Interviewer: What surface of the target does the binder cover?

Designer: The target is a DUF3024 domain-containing protein from Thermomonosporaceae. The binder, a nanobody, covers an exposed strand edge, neighbouring loops and part of a helix. All structures and outcomes here are computer predictions, not measurements.

Interviewer: The target sequence is: MFDDFGPAERLHAAVRRCAPQIAAAPVQDEEAGLTRVIVTYRDAGPWLIRWDGTSYTWHNGPHKDTRLGPDPETAAARVATTLGATP

The starting nanobody, numbered sequentially rather than by an antibody scheme, is: QVQLQESGGGLVQAGDSLRLSCAASGRTSSIAIMGWFRQAPGKEREFVAASGEYTYYADSVKGRFTISRNNAKNTVYLQMNSLKPEDTAVYYCVAFVIIGKISPTNPRLRMYWGQGTQVTVSS

Predicted structure:
Amino acid sequence: MFDDFGPAERLHAAVRRCAPQIAAAPVQDEEAGLTRVIVTYRDAGPWLIRWDGTSYTWHNGPHKDTRLGPDPETAAARVATTLGATP
Amino acid sequence: QVQLQESGGGLVQAGDSLRLSCAASGRTSSIAIMGWFRQAPGKEREFVAASGEYTYYADSVKGRFTISRNNAKNTVYLQMNSLKPEDTAVYYCVAFVIIGKISPTNPRLRMYWGQGTQVTVSS
């Protein structure tokens, strides 16, 4: 089925729910043909988060390749902690 | 669609300065963020700097690099001062372009890359 709500969209929604002070958006990557999530908070970021098939994972930045786990709500909370955004 | 053209790379000595430019063409009114990533040999691309609502810098370049943007020319600049051998990399311009909105405050973006410009810093 066409999936307007893939892993990136689920993480984006979860960040909006748990840390609305974070600027988050789904981003299509022209090279990969995949959608990721870009996040910024104050001067932290912009960093990209990918779905690697089993987990959300930092795609770039100082935490590149660190796993955030498979659950979008748990991953979003970890994103907030990493950016210094308290819920 | 947006196309990006970088310029300004080259070979310099440690301590020197360089200024990179990246001109955007096409549907430039939808560009939300422009910036720079770099890729050193054998490494993945890493964030350097971005200009959007705020300016953002990687910790490794803060105080040495300055990003600026000329909206009239749709051009972003990276002034690189006090260059170090570890700054040696291909520098890629990036643009994050609004391609739709999920809601009025919730855009969907597309990321466009330039072809890269080589910066080599000799010790």

Each design edits the template, the best nanobody so far. What does F96→L/N106→Y in CDR3 do?

Designer: It scores below the template. F96 rests against target V27 and I38, and N106 hydrogen-bonds to target H12. The variant has no reliable pose, and either edit could be responsible.

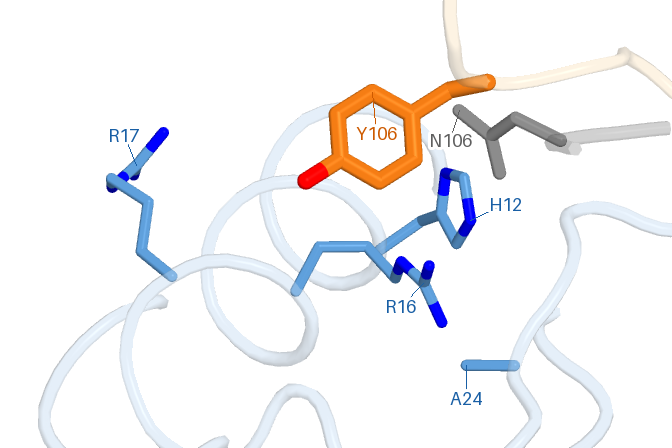
N106→Y near target H12 and R16, with the old side chain gray, the new one orange and target residues blue. Dashes in these pictures mark polar contacts in a single prediction; the text goes by what most predictions agree on, which may be fewer bonds.

Interviewer: What about R110→S, also in CDR3?

Designer: Predicted affinity decreases. R110 lies along target Q28, and with serine the binder's placement becomes uncertain. Serine is probably too short to cover that glutamine.

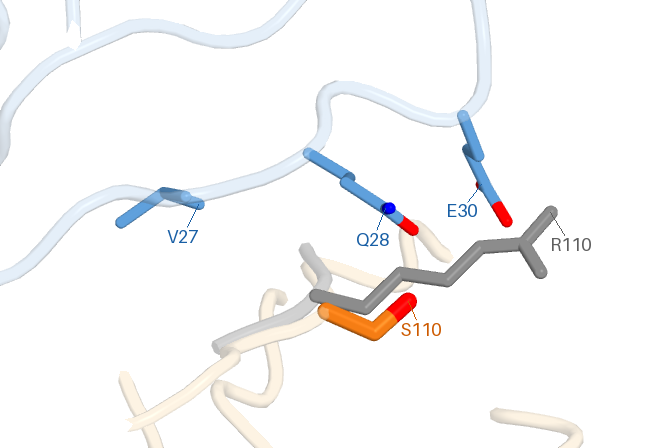
R110→S overlaid on the template's pose, near target Q28 and E30.

Interviewer: And Y56→L in CDR2?

Designer: The modelled interface deteriorates. Y56 spreads across target T40, D43, G45 and P46, while the leucine variant finds no convincing pose. This loop may need a broad, flat ring.

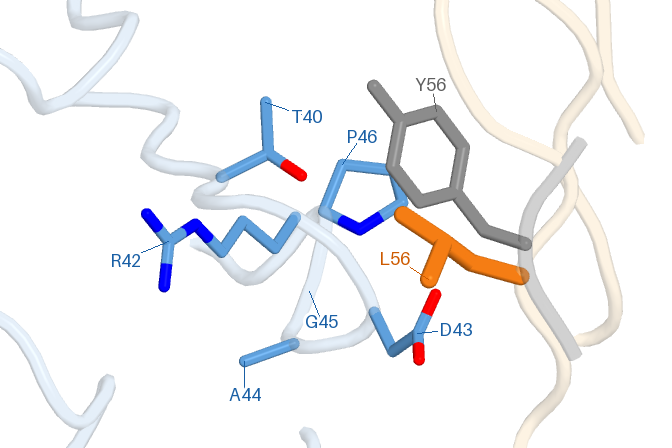
Y56→L beside target T40, D43, G45 and P46.

Interviewer: How does I99→R/N106→T in CDR3 fare?

Designer: The predicted effect is negative. I99 only grazes target Q28, and N106 supplies the hydrogen bond to target H12. With no dependable pose, I can't separate the added charge from the removed amide.

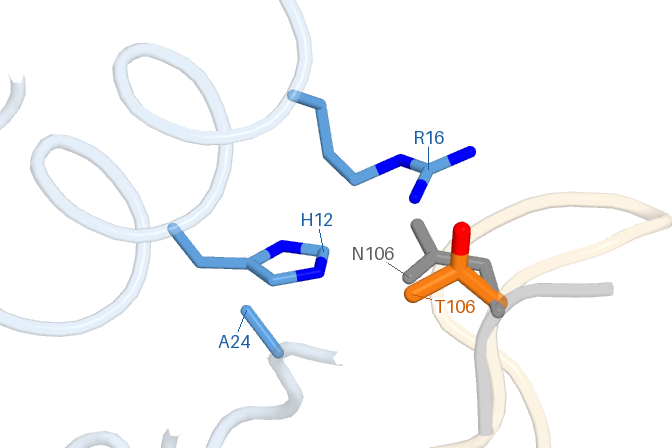
N106→T near target H12, R16 and A24.

Interviewer: Further along CDR3, M111→I?

Designer: That design scores below the template. M111 contacts target V27 and forms a backbone hydrogen bond with target Q28. The variant's pose is unresolved; isoleucine branches close to the backbone and may fit less easily than flexible methionine.

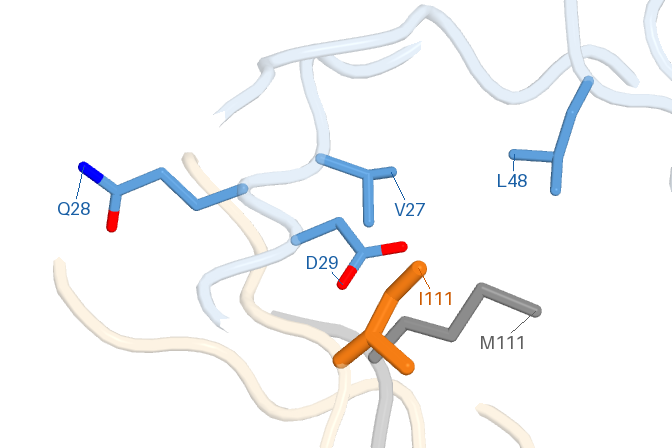
M111→I near target V27, Q28 and L48.

Interviewer: Next door, Y112→N?

Designer: Predicted affinity is about unchanged, so the template stays. Y112 leans on target E30, whereas asparagine makes no lasting contact, and binder W113 also loses its contact with target E31. Neither contact appears essential.

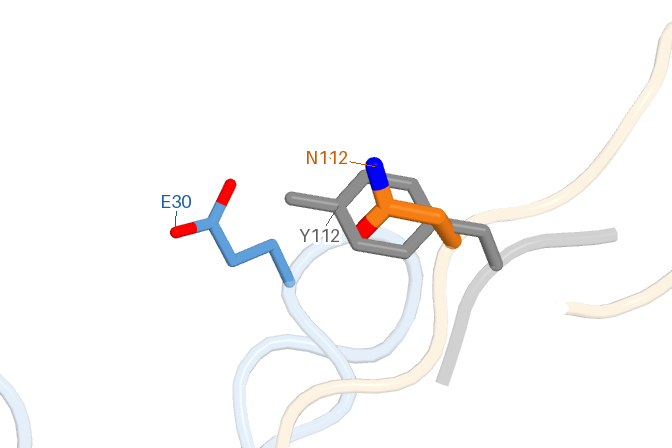
Y112→N beside target E30.

Interviewer: What happens with F96→K?

Designer: The modelled interface deteriorates, leaving no trustworthy pose. Lysine brings a charge to where phenylalanine meets target V27 and I38, and burying it against those hydrophobic side chains is probably costly.

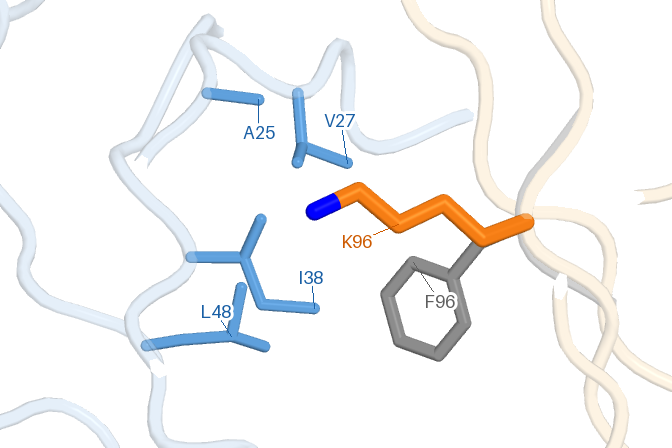
F96→K overlaid on the template's pose, near target V27 and I38.

Interviewer: And P107→I/R108→Y in CDR3?

Designer: It scores about level with the template and isn't kept. Isoleucine, like proline, just brushes target A25 and P26. Tyrosine retains arginine's contact with target P26 but loses the salt bridge to target E9, so that bridge looks dispensable, at least in this combination.

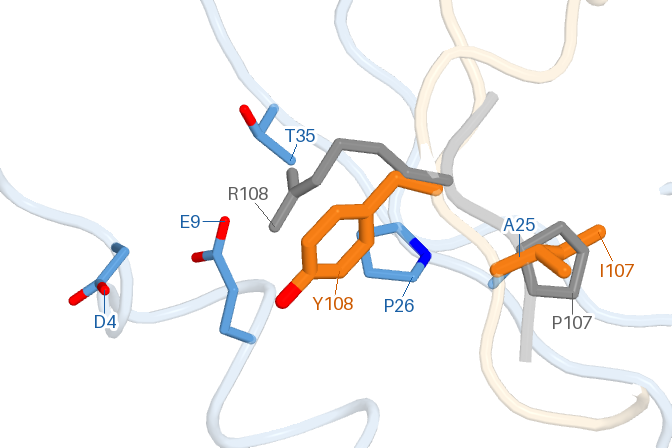
P107→I/R108→Y near target E9, A25 and P26.

Interviewer: What about L109→S in the same loop?

Designer: Predicted affinity decreases. L109 covers target A25 and V27 while its backbone pairs with target P26 and Q28. The serine variant has no settled pose, suggesting that the pairing needs a hydrophobic side chain's support.

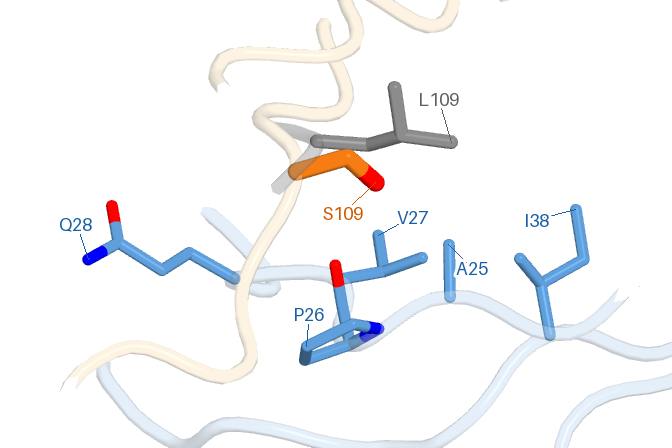
L109→S overlaid on the template's pose, near target A25 to Q28.

Interviewer: Over in CDR1, I33→N?

Designer: The predicted effect is negative. I33 makes only glancing contact with target I38, yet asparagine leaves the pose in doubt. That contact explains little, though a polar amide may be unwelcome in hydrophobic surroundings.

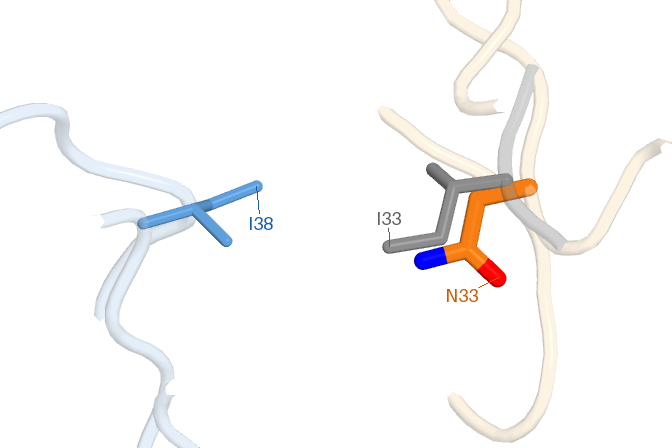
I33→N overlaid on the template's pose, near target I38.

Interviewer: How about R108→N/L109→F?

Designer: The pair scores below the template, with no credible pose. It replaces both the arginine that meets target E9 and P26 and the leucine over target A25 and V27. Phenylalanine may be too bulky, but its effect isn't isolated.

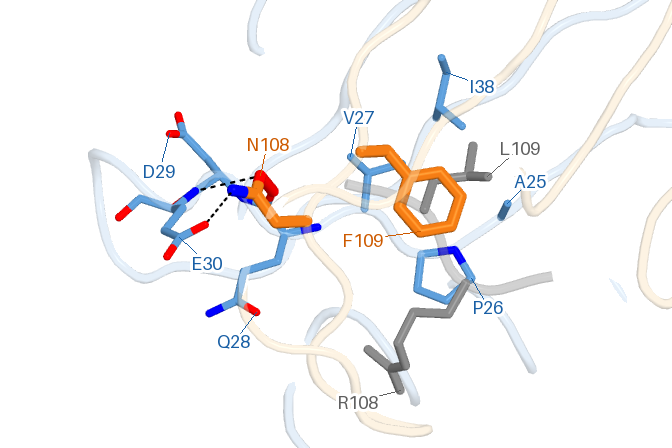
R108→N/L109→F along target A25 to E30.

Interviewer: And Y112→G?

Designer: The predicted effect is roughly neutral, and the template stands. Tyrosine's contact with target E30 dwindles to a faint touch. As with asparagine, losing the ring seems to matter little.

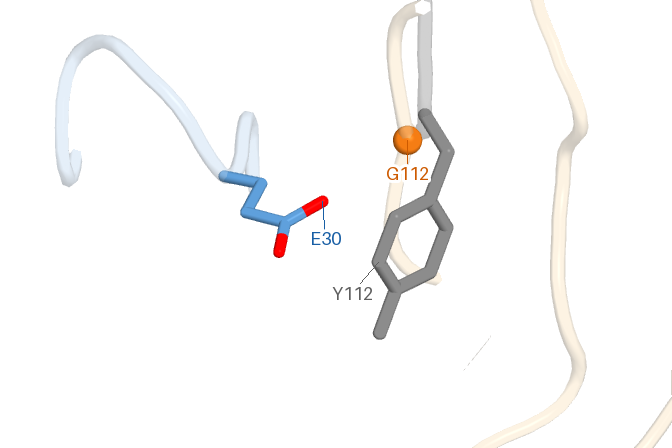
Y112→G beside target E30.

Interviewer: What does Y56→P do?

Designer: Predicted affinity decreases, and the binder can't be placed with confidence. Like leucine, proline lacks the aromatic face that covers target T40, D43, G45 and P46. It may also distort the binder's backbone.

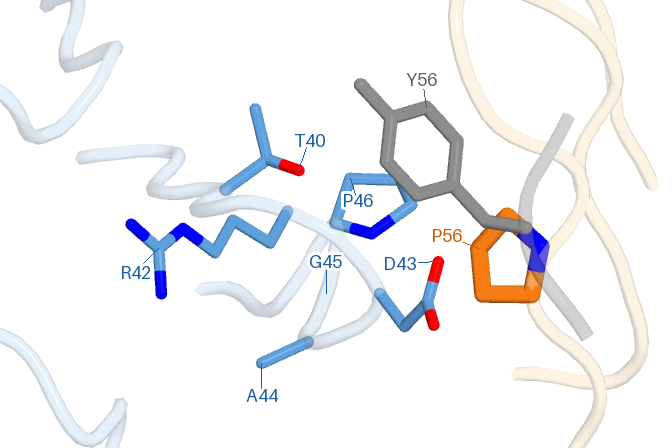
Y56→P beside target T40, D43, G45 and P46.

Interviewer: And I33→L?

Designer: The modelled interface improves, and this design becomes the template. Where isoleucine skims target I38, leucine settles against target P46, which binder F47 and A50 also contact in the starting design. Branching farther from the backbone apparently lets it reach the proline while staying hydrophobic.

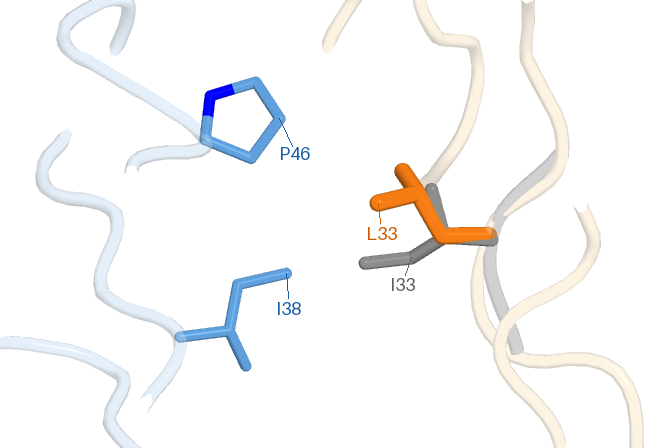
I33→L near target I38 and P46.

Interviewer: On that template, what about R108→P?

Designer: It scores far below, without a reliable pose. The salt bridge to target E9 goes, but the earlier tyrosine variant tolerates that. More likely, proline's rigid ring upsets the backbone just before binder residue 109 pairs with the target strand.

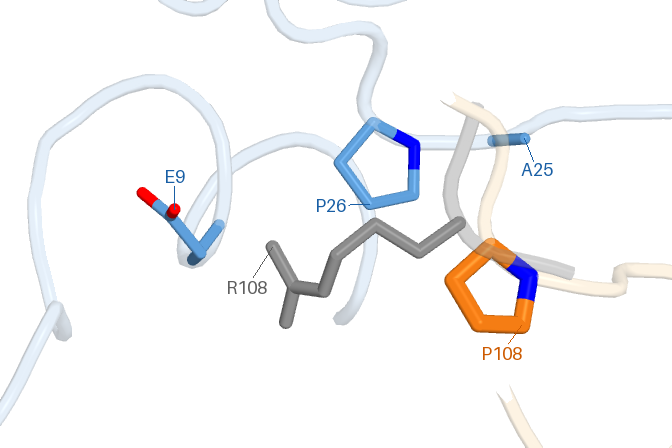
R108→P near target E9, A25 and P26.

Interviewer: And L109→M?

Designer: Predicted affinity increases greatly, and the edit joins L33 in the template. Methionine keeps leucine's contacts with target A25 and V27 and its backbone bonds to target P26 and Q28. Meanwhile, binder R108 loses its bridge to target E9, and binder E44 comes near the like-charged target D65. These contacts don't explain the gain; perhaps the unbranched chain fits more comfortably.

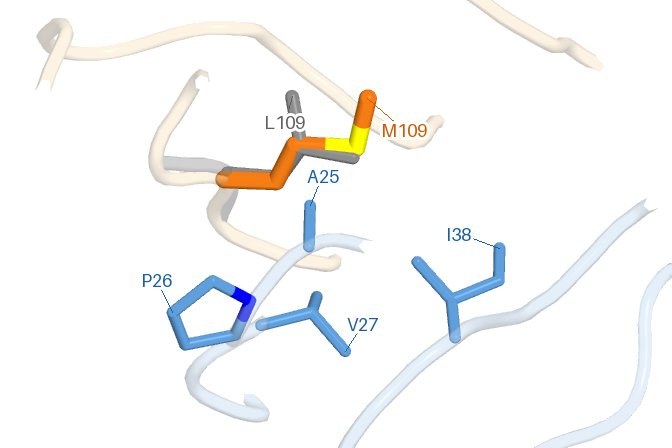
L109→M near target A25, P26, V27 and I38.

Interviewer: What comes of F96→Y/G100→S in CDR3?

Designer: The predicted effect is positive, so both edits are carried forward. Tyrosine keeps phenylalanine's contact with target I38 but not V27, which binder M111 now meets again. Position 100 has no persistent target contact before or after. Binder W113 gains contact with target D29, binder E44 moves away from target D65, and binder R110 loses a contact with target E30. Neither edit can take the credit alone.

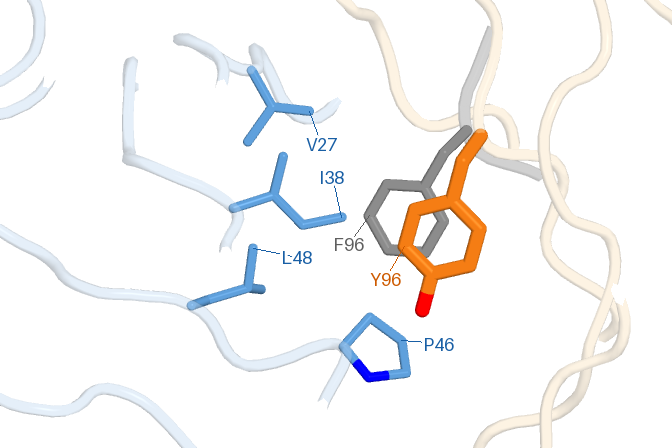
F96→Y near target V27, I38, P46 and L48.

Interviewer: And A50→F in CDR2?

Designer: The modelled interface deteriorates sharply, and no clear pose emerges. Alanine's methyl group sits against target P46, probably leaving no room for a phenyl ring.

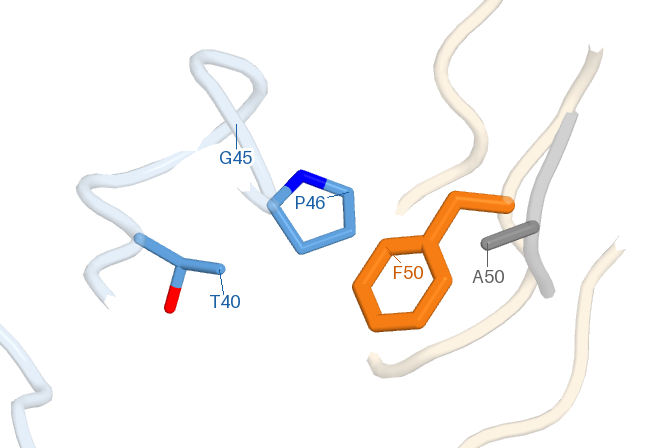
A50→F overlaid on the template's pose, near target T40, G45 and P46.

Interviewer: Which design is best overall?

Designer: The one carrying I33→L/F96→Y/G100→S/L109→M. It scores far above the start, with a confidently predicted interface.

Its sequence is: QVQLQESGGGLVQAGDSLRLSCAASGRTSSIALMGWFRQAPGKEREFVAASGEYTYYADSVKGRFTISRNNAKNTVYLQMNSLKPEDTAVYYCVAYVIISKISPTNPRMRMYWGQGTQVTVSS

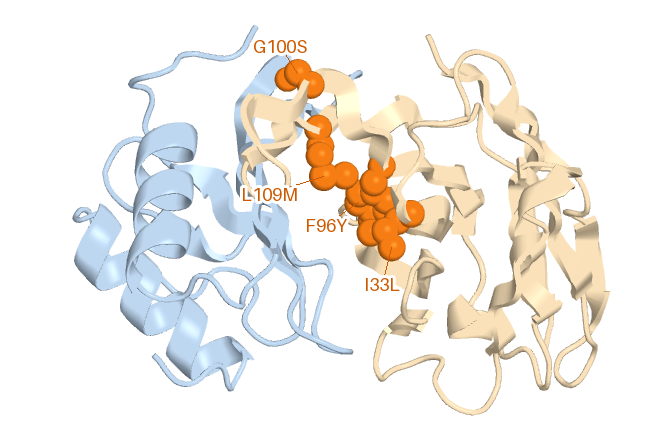
The final complex, with the target pale blue, the binder pale orange and side chains that differ from the start as orange spheres.

Interviewer: So what does this target want from a binder?

Designer: The predictions favor a CDR3 whose backbone pairs with target P26, Q28 and E30 through binder positions 109 and 111. Methionine suits both, covering target A25, V27 and L48, and the long R110 between them hydrogen-bonds to target Q28. An aromatic residue at binder position 96 meets target I38.

Around target P46, they favor leucine at binder position 33, a small residue at 50 and tyrosine at 56. Salt bridges flank these patches in the final model, joining binder R108, R45 and E44 to target D4, E31 and K64 respectively, though their individual worth is untested. Binder position 112 is tolerant.

In the binder, the predictions argue against proline at 56 or 108, lysine at 96, asparagine at 33, serine at 109 or 110, isoleucine at 111, and bulk at 50.